# Side chains at the interface of a minibinder and a LAGLIDADG protein

The target is a homing endonuclease LAGLIDADG domain-containing protein, or possibly one domain of it: MLSEDYIIGLVDGEGSFYVRLNEDIRRRNKVELKFSVKLRHQDKEILEELQKSFGCGKIYLQKDRRPNHTDCYRFEVNNKKDIAEKVIPFFEKNPPKIQSRKKDFDLFKQIADLSQMTELNMEKINLLKQEMHWGLAVYGKTVRTVGNQ

The starting design is a 65-residue helical minibinder: QRPYEPYGAVRELMGDADDYIAFVNSPVFDRLSALVREAMANGEIDKNGRMTLDQAREFLRRAAQ

The two are predicted to dock like this:
Amino acid sequence: MLSEDYIIGLVDGEGSFYVRLNEDIRRRNKVELKFSVKLRHQDKEILEELQKSFGCGKIYLQKDRRPNHTDCYRFEVNNKKDIAEKVIPFFEKNPPKIQSRKKDFDLFKQIADLSQMTELNMEKINLLKQEMHWGLAVYGKTVRTVGNQ
Amino acid sequence: QRPYEPYGAVRELMGDADDYIAFVNSPVFDRLSALVREAMANGEIDKNGRMTLDQAREFLRRAAQ
């Protein structure tokens, strides 16, 4: 198993807390949560140790068809139960140290907590997602000043 | 992406992201949300919740009491 300090450092550099809001009103799963770490093909063993350390998640091959690029592996946790019971408690105890990662985790946790409620406050969830590093793309649909898309 | 989505004007007025996040999690936001929904429903503002900076300032004043 990897040490807590090693996992914090790896996630600061290579980790992603991802929120996707499903805009199709017919979908039951309106809030999708994912924690992931992507490493080059040769570093797969580190992802296997992450899987052991968290006790959850799956590892996927991500092929890169571009010339002179290396395939990657992704460790992913996208199950709401595992995120709530394994991922979030780890990072509550061991916050990311890079401020942008810490902010993304804090927002990810807030959205995860809101997504557990019987009645979803999608308005609040959407506003919080827009403040995440990875969430800025959606803002341009109503304000052309956001830095994504 | 929309320059005047619901709360886009409010976000611009606050500027600082941490202040805005704290606001979104506050009871003042819950009051603002209710005021905005009422205004959308009665035609006071755009049915999609778009608003000007001046309208956003007024809603903030009303919500803060």

The site is a helical surface of the target. Leu107, Leu127 and Leu128 offer nonpolar surface, while Lys103, Gln110, Glu123, Lys124 and Glu131 offer charged or polar groups. Throughout, residues numbered above 100 belong to the target, and lower numbers belong to the binder.

All structures and binding effects described here are computed predictions, not measurements. Each variant is compared with the parent sequence, meaning the best design up to that point.

## The Glu123 side and the N-terminal loop

F29N replaces Phe29, whose ring extends from the binder's third helix to rest against Glu123, Lys124 and Leu127. The variant is predicted to bind more weakly. No reliable pose emerges, so the contacts of Asn29 are unknown. A small, polar amide is probably a poor substitute for a ring that covers a leucine and the carbon stems of two charged residues.

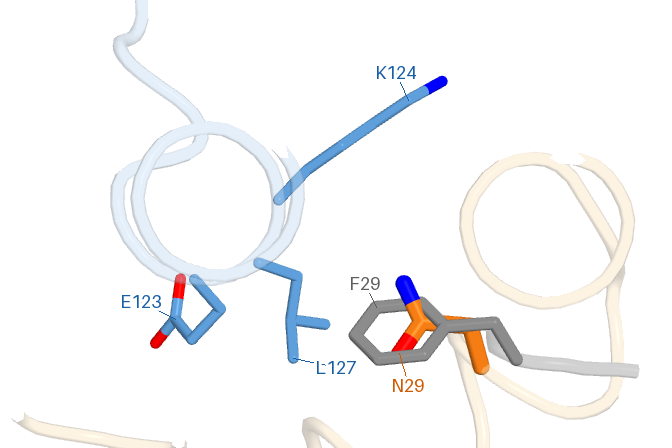
F29N beside Glu123, Lys124 and Leu127, with the old side chain in gray, the new one in orange and target residues in blue. Here and below, any dashes link polar atoms that lie close in one sampled model; some don't hold up in repeat predictions, and the text doesn't count them.

Tyr7, in the binder's N-terminal loop, hydrogen-bonds to Glu123 and lies against both it and Leu127. Y7F removes the hydroxyl, and predicted binding is about the same. The pose shifts, and Phe7 keeps both packing contacts without the hydrogen bond, suggesting that the ring does most of the work.

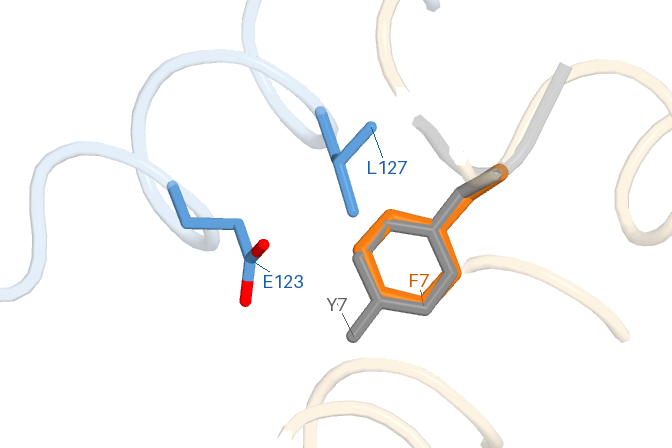
Y7F with the target's Glu123 and Leu127.

S33A removes another hydrogen bond to Glu123, this one from Ser33 in the third helix. Again, predicted binding hardly changes. Ala33 only grazes the glutamate in an altered pose. A surface hydrogen bond may earn little because both partners can also bond to water.

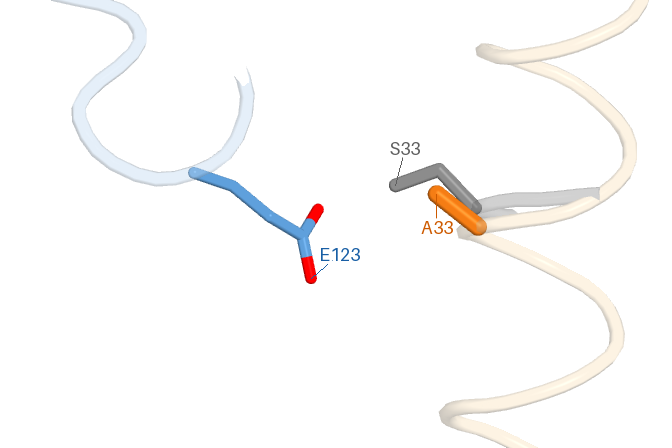
S33A next to the target's Glu123.

E5S changes Glu5, a loop residue with no lasting target contact. Predicted binding is weaker, and the complex cannot be modelled with confidence. The contacts do not explain this, though the glutamate might help shape the loop. The parent sequence is still the starting design.

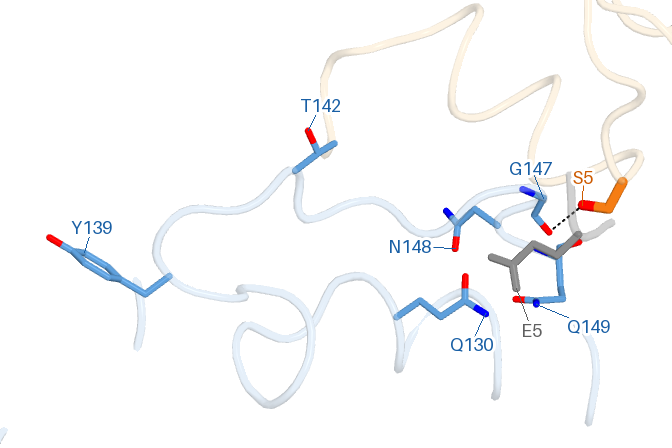
E5S with the target's Gln130, Tyr139, Thr142, Gly147, Asn148 and Gln149.

## The Lys103 and Glu131 side, and positions around the interface

A17S adds a hydroxyl to Ala17, which sits in the second helix and just brushes Lys103 and Glu131. This variant is predicted to bind far more tightly. The pose adjusts, and Ser17 hydrogen-bonds to both target residues. A hydroxyl can accept a hydrogen bond from lysine while donating one to glutamate, which likely suits it to this spot between opposite charges. A17S is carried forward in the parent sequence.

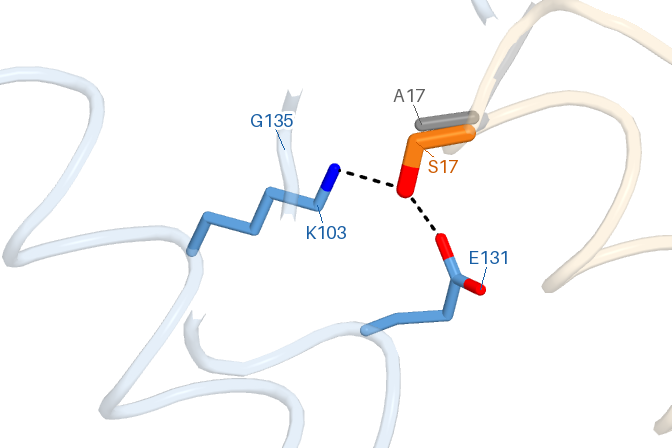
A17S with Lys103, Glu131 and Gly135, the old binder laid onto the new pose.

Asn42, in the third helix, has no regular partner on the target. With N42S, predicted binding is essentially unchanged. The pose moves, but Ser42 also stays clear of the target, so either small polar residue seems acceptable.

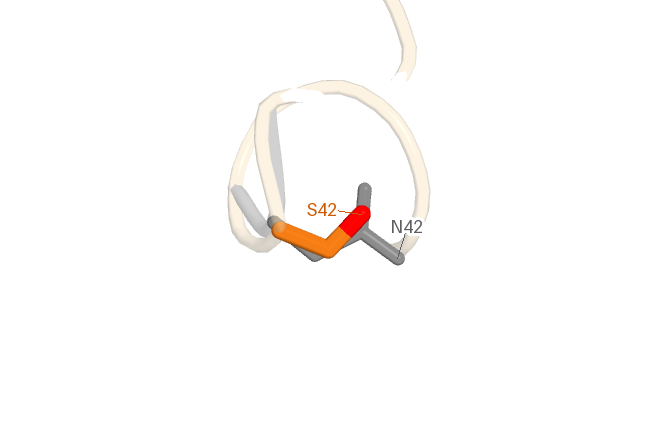
N42S, with the old binder laid onto the new pose and no target residue close enough to draw.

E12G removes the side chain of Glu12, a first-helix residue that makes no steady target contact. The variant is predicted to bind about as tightly as the parent sequence. Gly12 gains no partner in the shifted pose. Glycine often destabilizes helices, but no clear cost appears here.

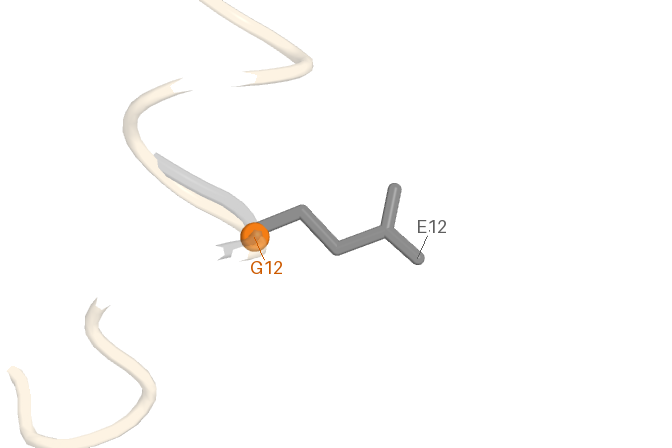
E12G, with the old binder overlaid on the new pose and no target residue nearby.

M14N alters the same helix at Met14, which likewise lacks a steady target contact. Predicted binding is much weaker. The pose changes and Asn14 makes no lasting contact either, so the cause is not evident at the interface. Methionine may support the binder's own packing in a way that short, polar asparagine cannot.

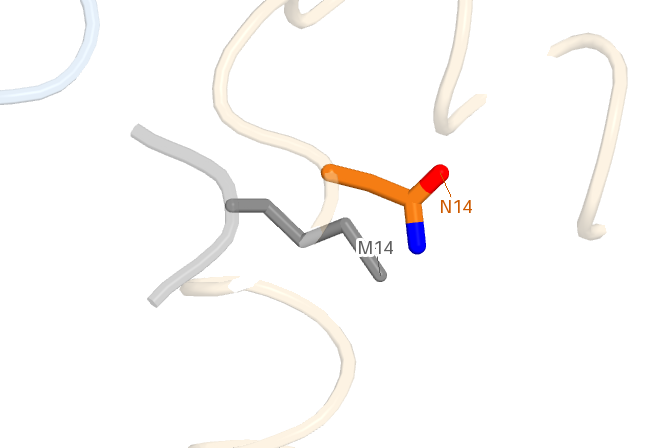
M14N, with no target residue in range to be drawn.

Y4H exchanges Tyr4, a loop residue resting on Gln130, for a smaller and more polar ring. Predicted binding holds about level. His4 loses that contact as the pose shifts, which suggests it contributes little.

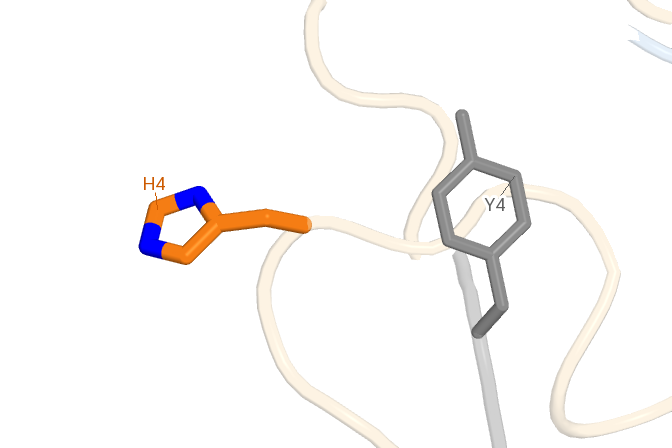
Y4H, with the old binder laid onto the new pose and no target residue close by.

S17G strips the side chain from Ser17, the hydrogen-bond partner of Lys103 and Glu131. The variant is predicted to bind far more weakly. In the new pose, Gly17 makes only glancing contact with the pair. Like alanine, glycine lacks a hydroxyl to link them, and it may also loosen the helix. The parent sequence keeps its serine.

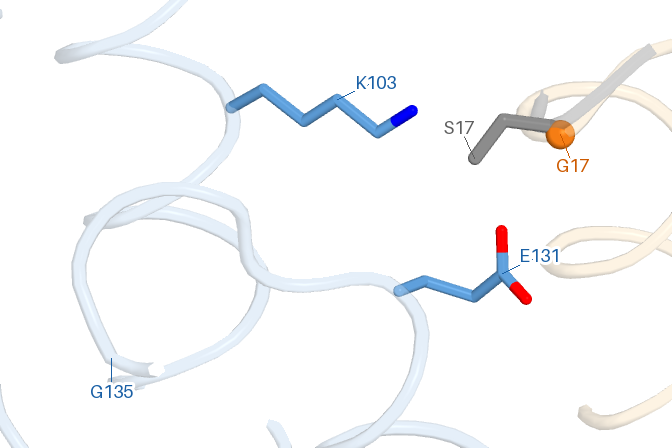
S17G with the target's Lys103, Glu131 and Gly135.

## Near Glu123 and Gln110

V36K puts a long, positively charged side chain in the third helix in place of Val36, which has no consistent contact with the target. Predicted binding is stronger. The pose shifts and Lys36 forms a salt bridge with Glu123, while the binder's Arg37 loses its own bridge to that residue. One bridge thus replaces another, so the gain may reflect better geometry from position 36 or extra positive charge near the glutamate. V36K joins A17S in the parent sequence.

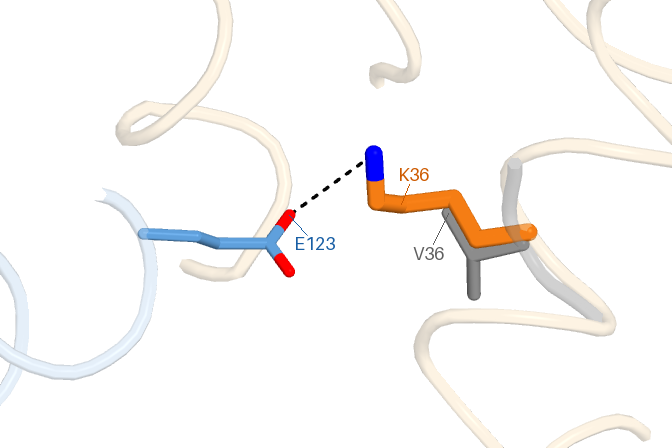
V36K with Glu123, the old binder laid onto the new pose.

Asn25, in the second helix, hydrogen-bonds to Gln110. When N25Y installs a large aromatic side chain, the binder is predicted to bind more weakly. Tyr25 lies against Gln110 and Leu114 in a changed pose, but the hydrogen bond is gone. The added packing apparently fails to make up for the lost amide pairing, or the bulk disturbs the fit.

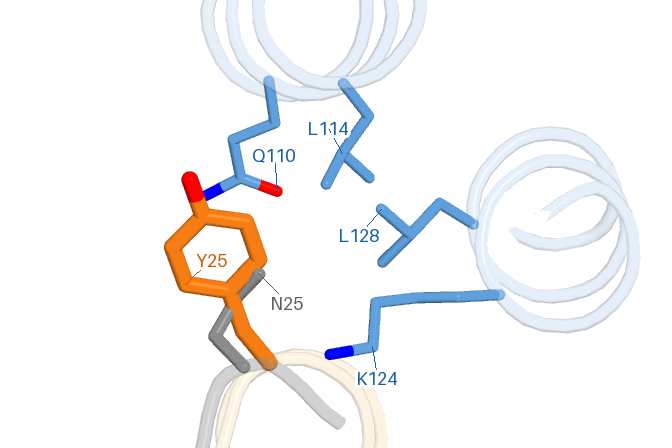
N25Y among the target's Gln110, Leu114, Lys124 and Leu128.

## The N-terminal loop and the surroundings of Glu131

Y4L replaces Tyr4, which in the current parent sequence no longer touches the target consistently. Predicted binding is much the same. The pose moves, yet Leu4 finds no steady partner, so its nonpolar side chain seems to have nothing to bury against.

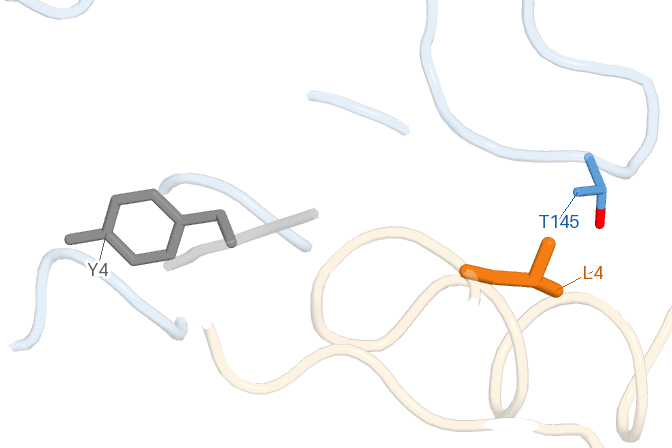
Y4L with Thr145, the old binder overlaid on the new pose.

S17H offers a larger hydrogen-bonding group in place of Ser17, which links Lys103 and Glu131. Predicted binding is weaker. In an altered pose, His17 keeps a hydrogen bond to Glu131 and presses against it and Trp134, but the bond to Lys103 is lost. Of the four residues tried here, only serine bonds to both charged partners, which is the likely source of its advantage.

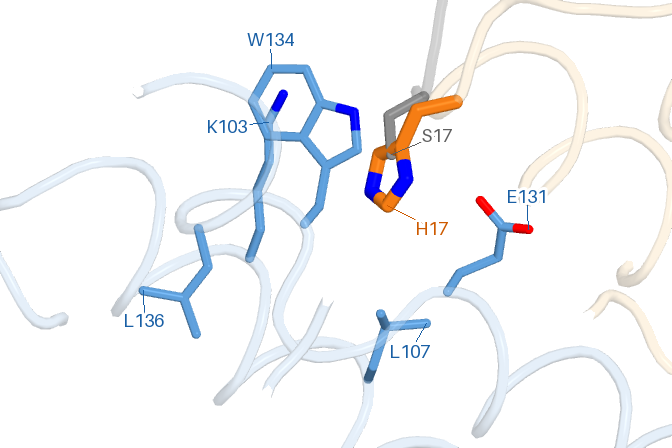
S17H with the target's Lys103, Leu107, Glu131, Trp134 and Leu136.

Arg11 reaches from the first helix to lie along Glu131 and form a salt bridge with it. R11V makes this residue short and nonpolar, and the variant is predicted to bind much more weakly. The pose shifts, leaving Val11 without a steady target contact. Losing both the reach and the charge is the probable cause.

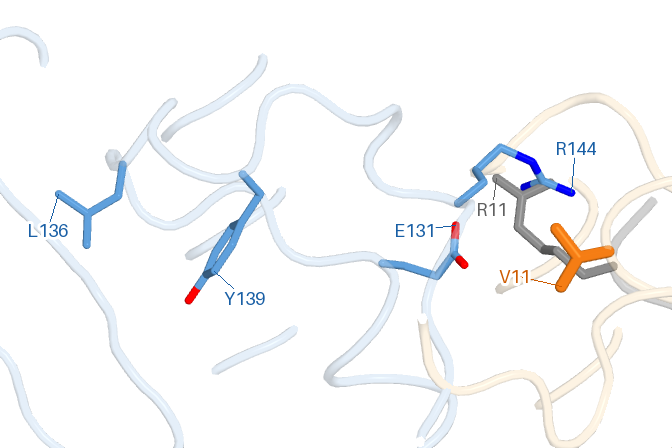
R11V with the target's Glu131, Leu136, Tyr139 and Arg144.

Y4S swaps the ring of Tyr4, with no lasting target contact, for a small polar side chain. There is no appreciable change in predicted binding. Ser4 is also unengaged in the shifted pose, so bulk appears unnecessary here.

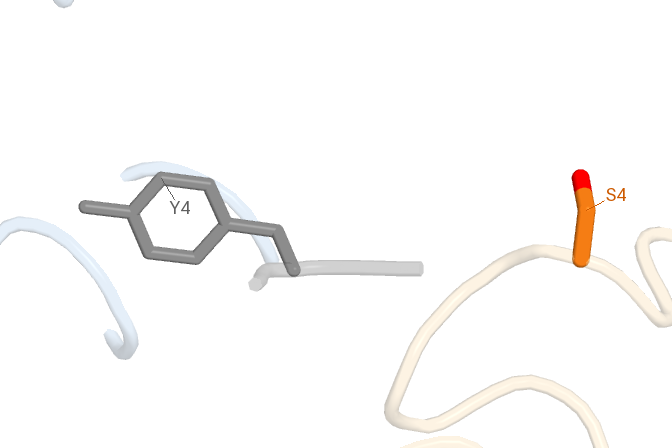
Y4S, with the old binder laid onto the new pose and no target residue near enough to show.

R11L replaces Arg11, and its packing and salt bridge with Glu131, with a nonpolar residue longer than valine. Predicted binding is far weaker. Leu11 only skims Glu131 after the pose moves. Leucine suits helices well, so the loss shared with valine points to the missing long, charged side chain more than to helix stability.

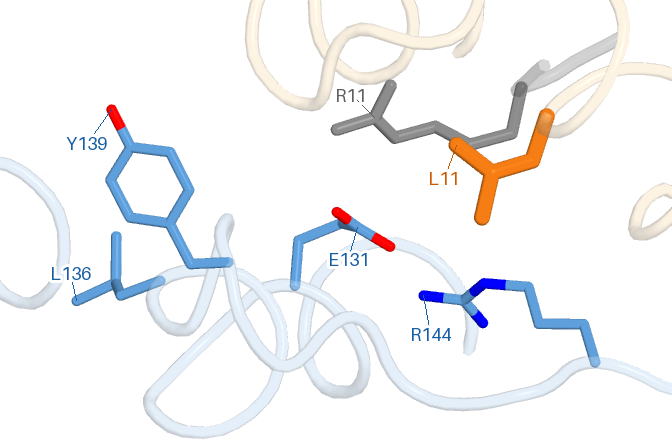
R11L with the target's Glu131, Leu136, Tyr139 and Arg144.

Y4F removes just the hydroxyl from Tyr4, which has no regular target partner. The variant is predicted to bind about as well as the parent sequence. Phe4 stays unengaged too, consistent with a hydroxyl that has no role at the interface.

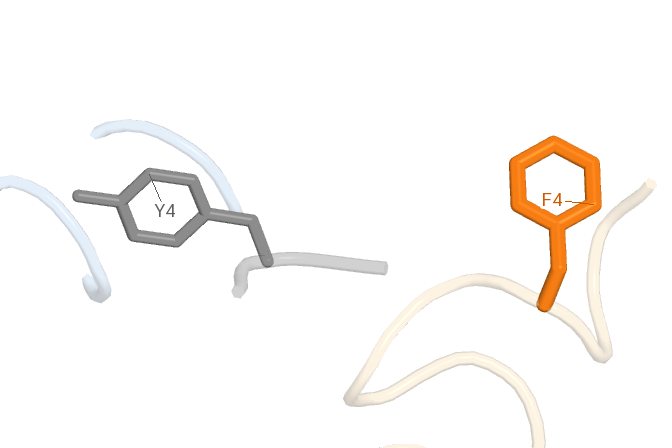
Y4F, with the old binder overlaid on the new pose and no target residue in range.

Y4P trades the same unengaged Tyr4 for proline, which constrains the backbone. Predicted binding is once more about equal. Pro4 makes no steady target contact, and the loop seems to tolerate the constraint, so the parent sequence stays as it is.

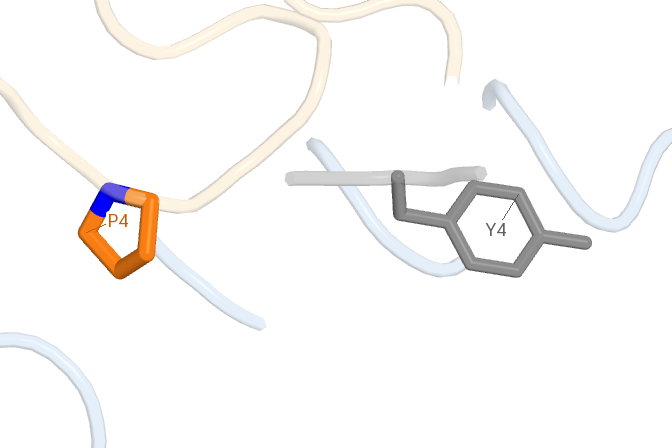
Y4P, with the old binder laid onto the new pose and no target residue close enough to draw.

## The assembled interface

The best design overall is A17S+V36K: QRPYEPYGAVRELMGDSDDYIAFVNSPVFDRLSALKREAMANGEIDKNGRMTLDQAREFLRRAAQ

It is predicted to bind far more tightly than the starting design, and its interface is modelled with confidence. That model also shows a salt bridge between the binder's Asp18 and the target's Lys103.

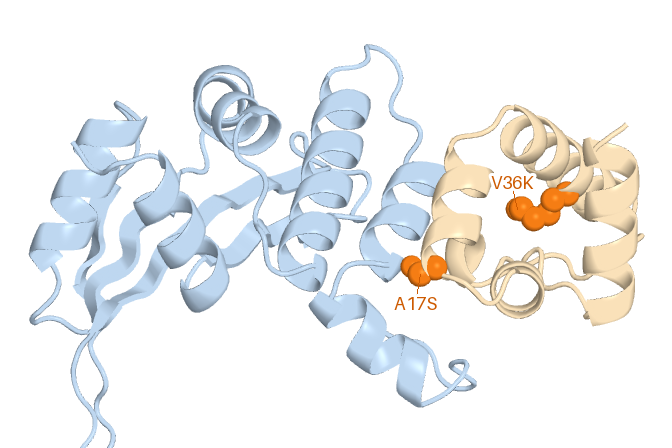
The whole final complex, with the target in pale blue, the binder in pale orange and the side chains that differ from the start as orange spheres.

The predictions favor a nonpolar center bordered by well-matched polar groups. Phe29 and an aromatic ring at position 7 cover Leu127 and the stem of Glu123. Tyr20, Ile21 and Val24 add packing, and Asp30 pairs with Lys124, although no variant tests those four residues.

Around that center, the predictions favor arginine at 11 to meet Glu131, a small hydroxyl at 17 to link Lys103 and Glu131, asparagine at 25 for Gln110, and lysine at 36 for Glu123. The hydrogen bonds from Tyr7 and Ser33 each seem dispensable alone. Position 4 accepts varied side chains, and positions 12 and 42 tolerate the one substitution tried at each.

They disfavor nonpolar replacements at 11, alanine, glycine or histidine at 17, a bulky ring at 25 and a small polar residue at 29. They also favor keeping Glu5 and Met14, where substitutions weaken predicted binding even though neither residue holds a steady contact with the target.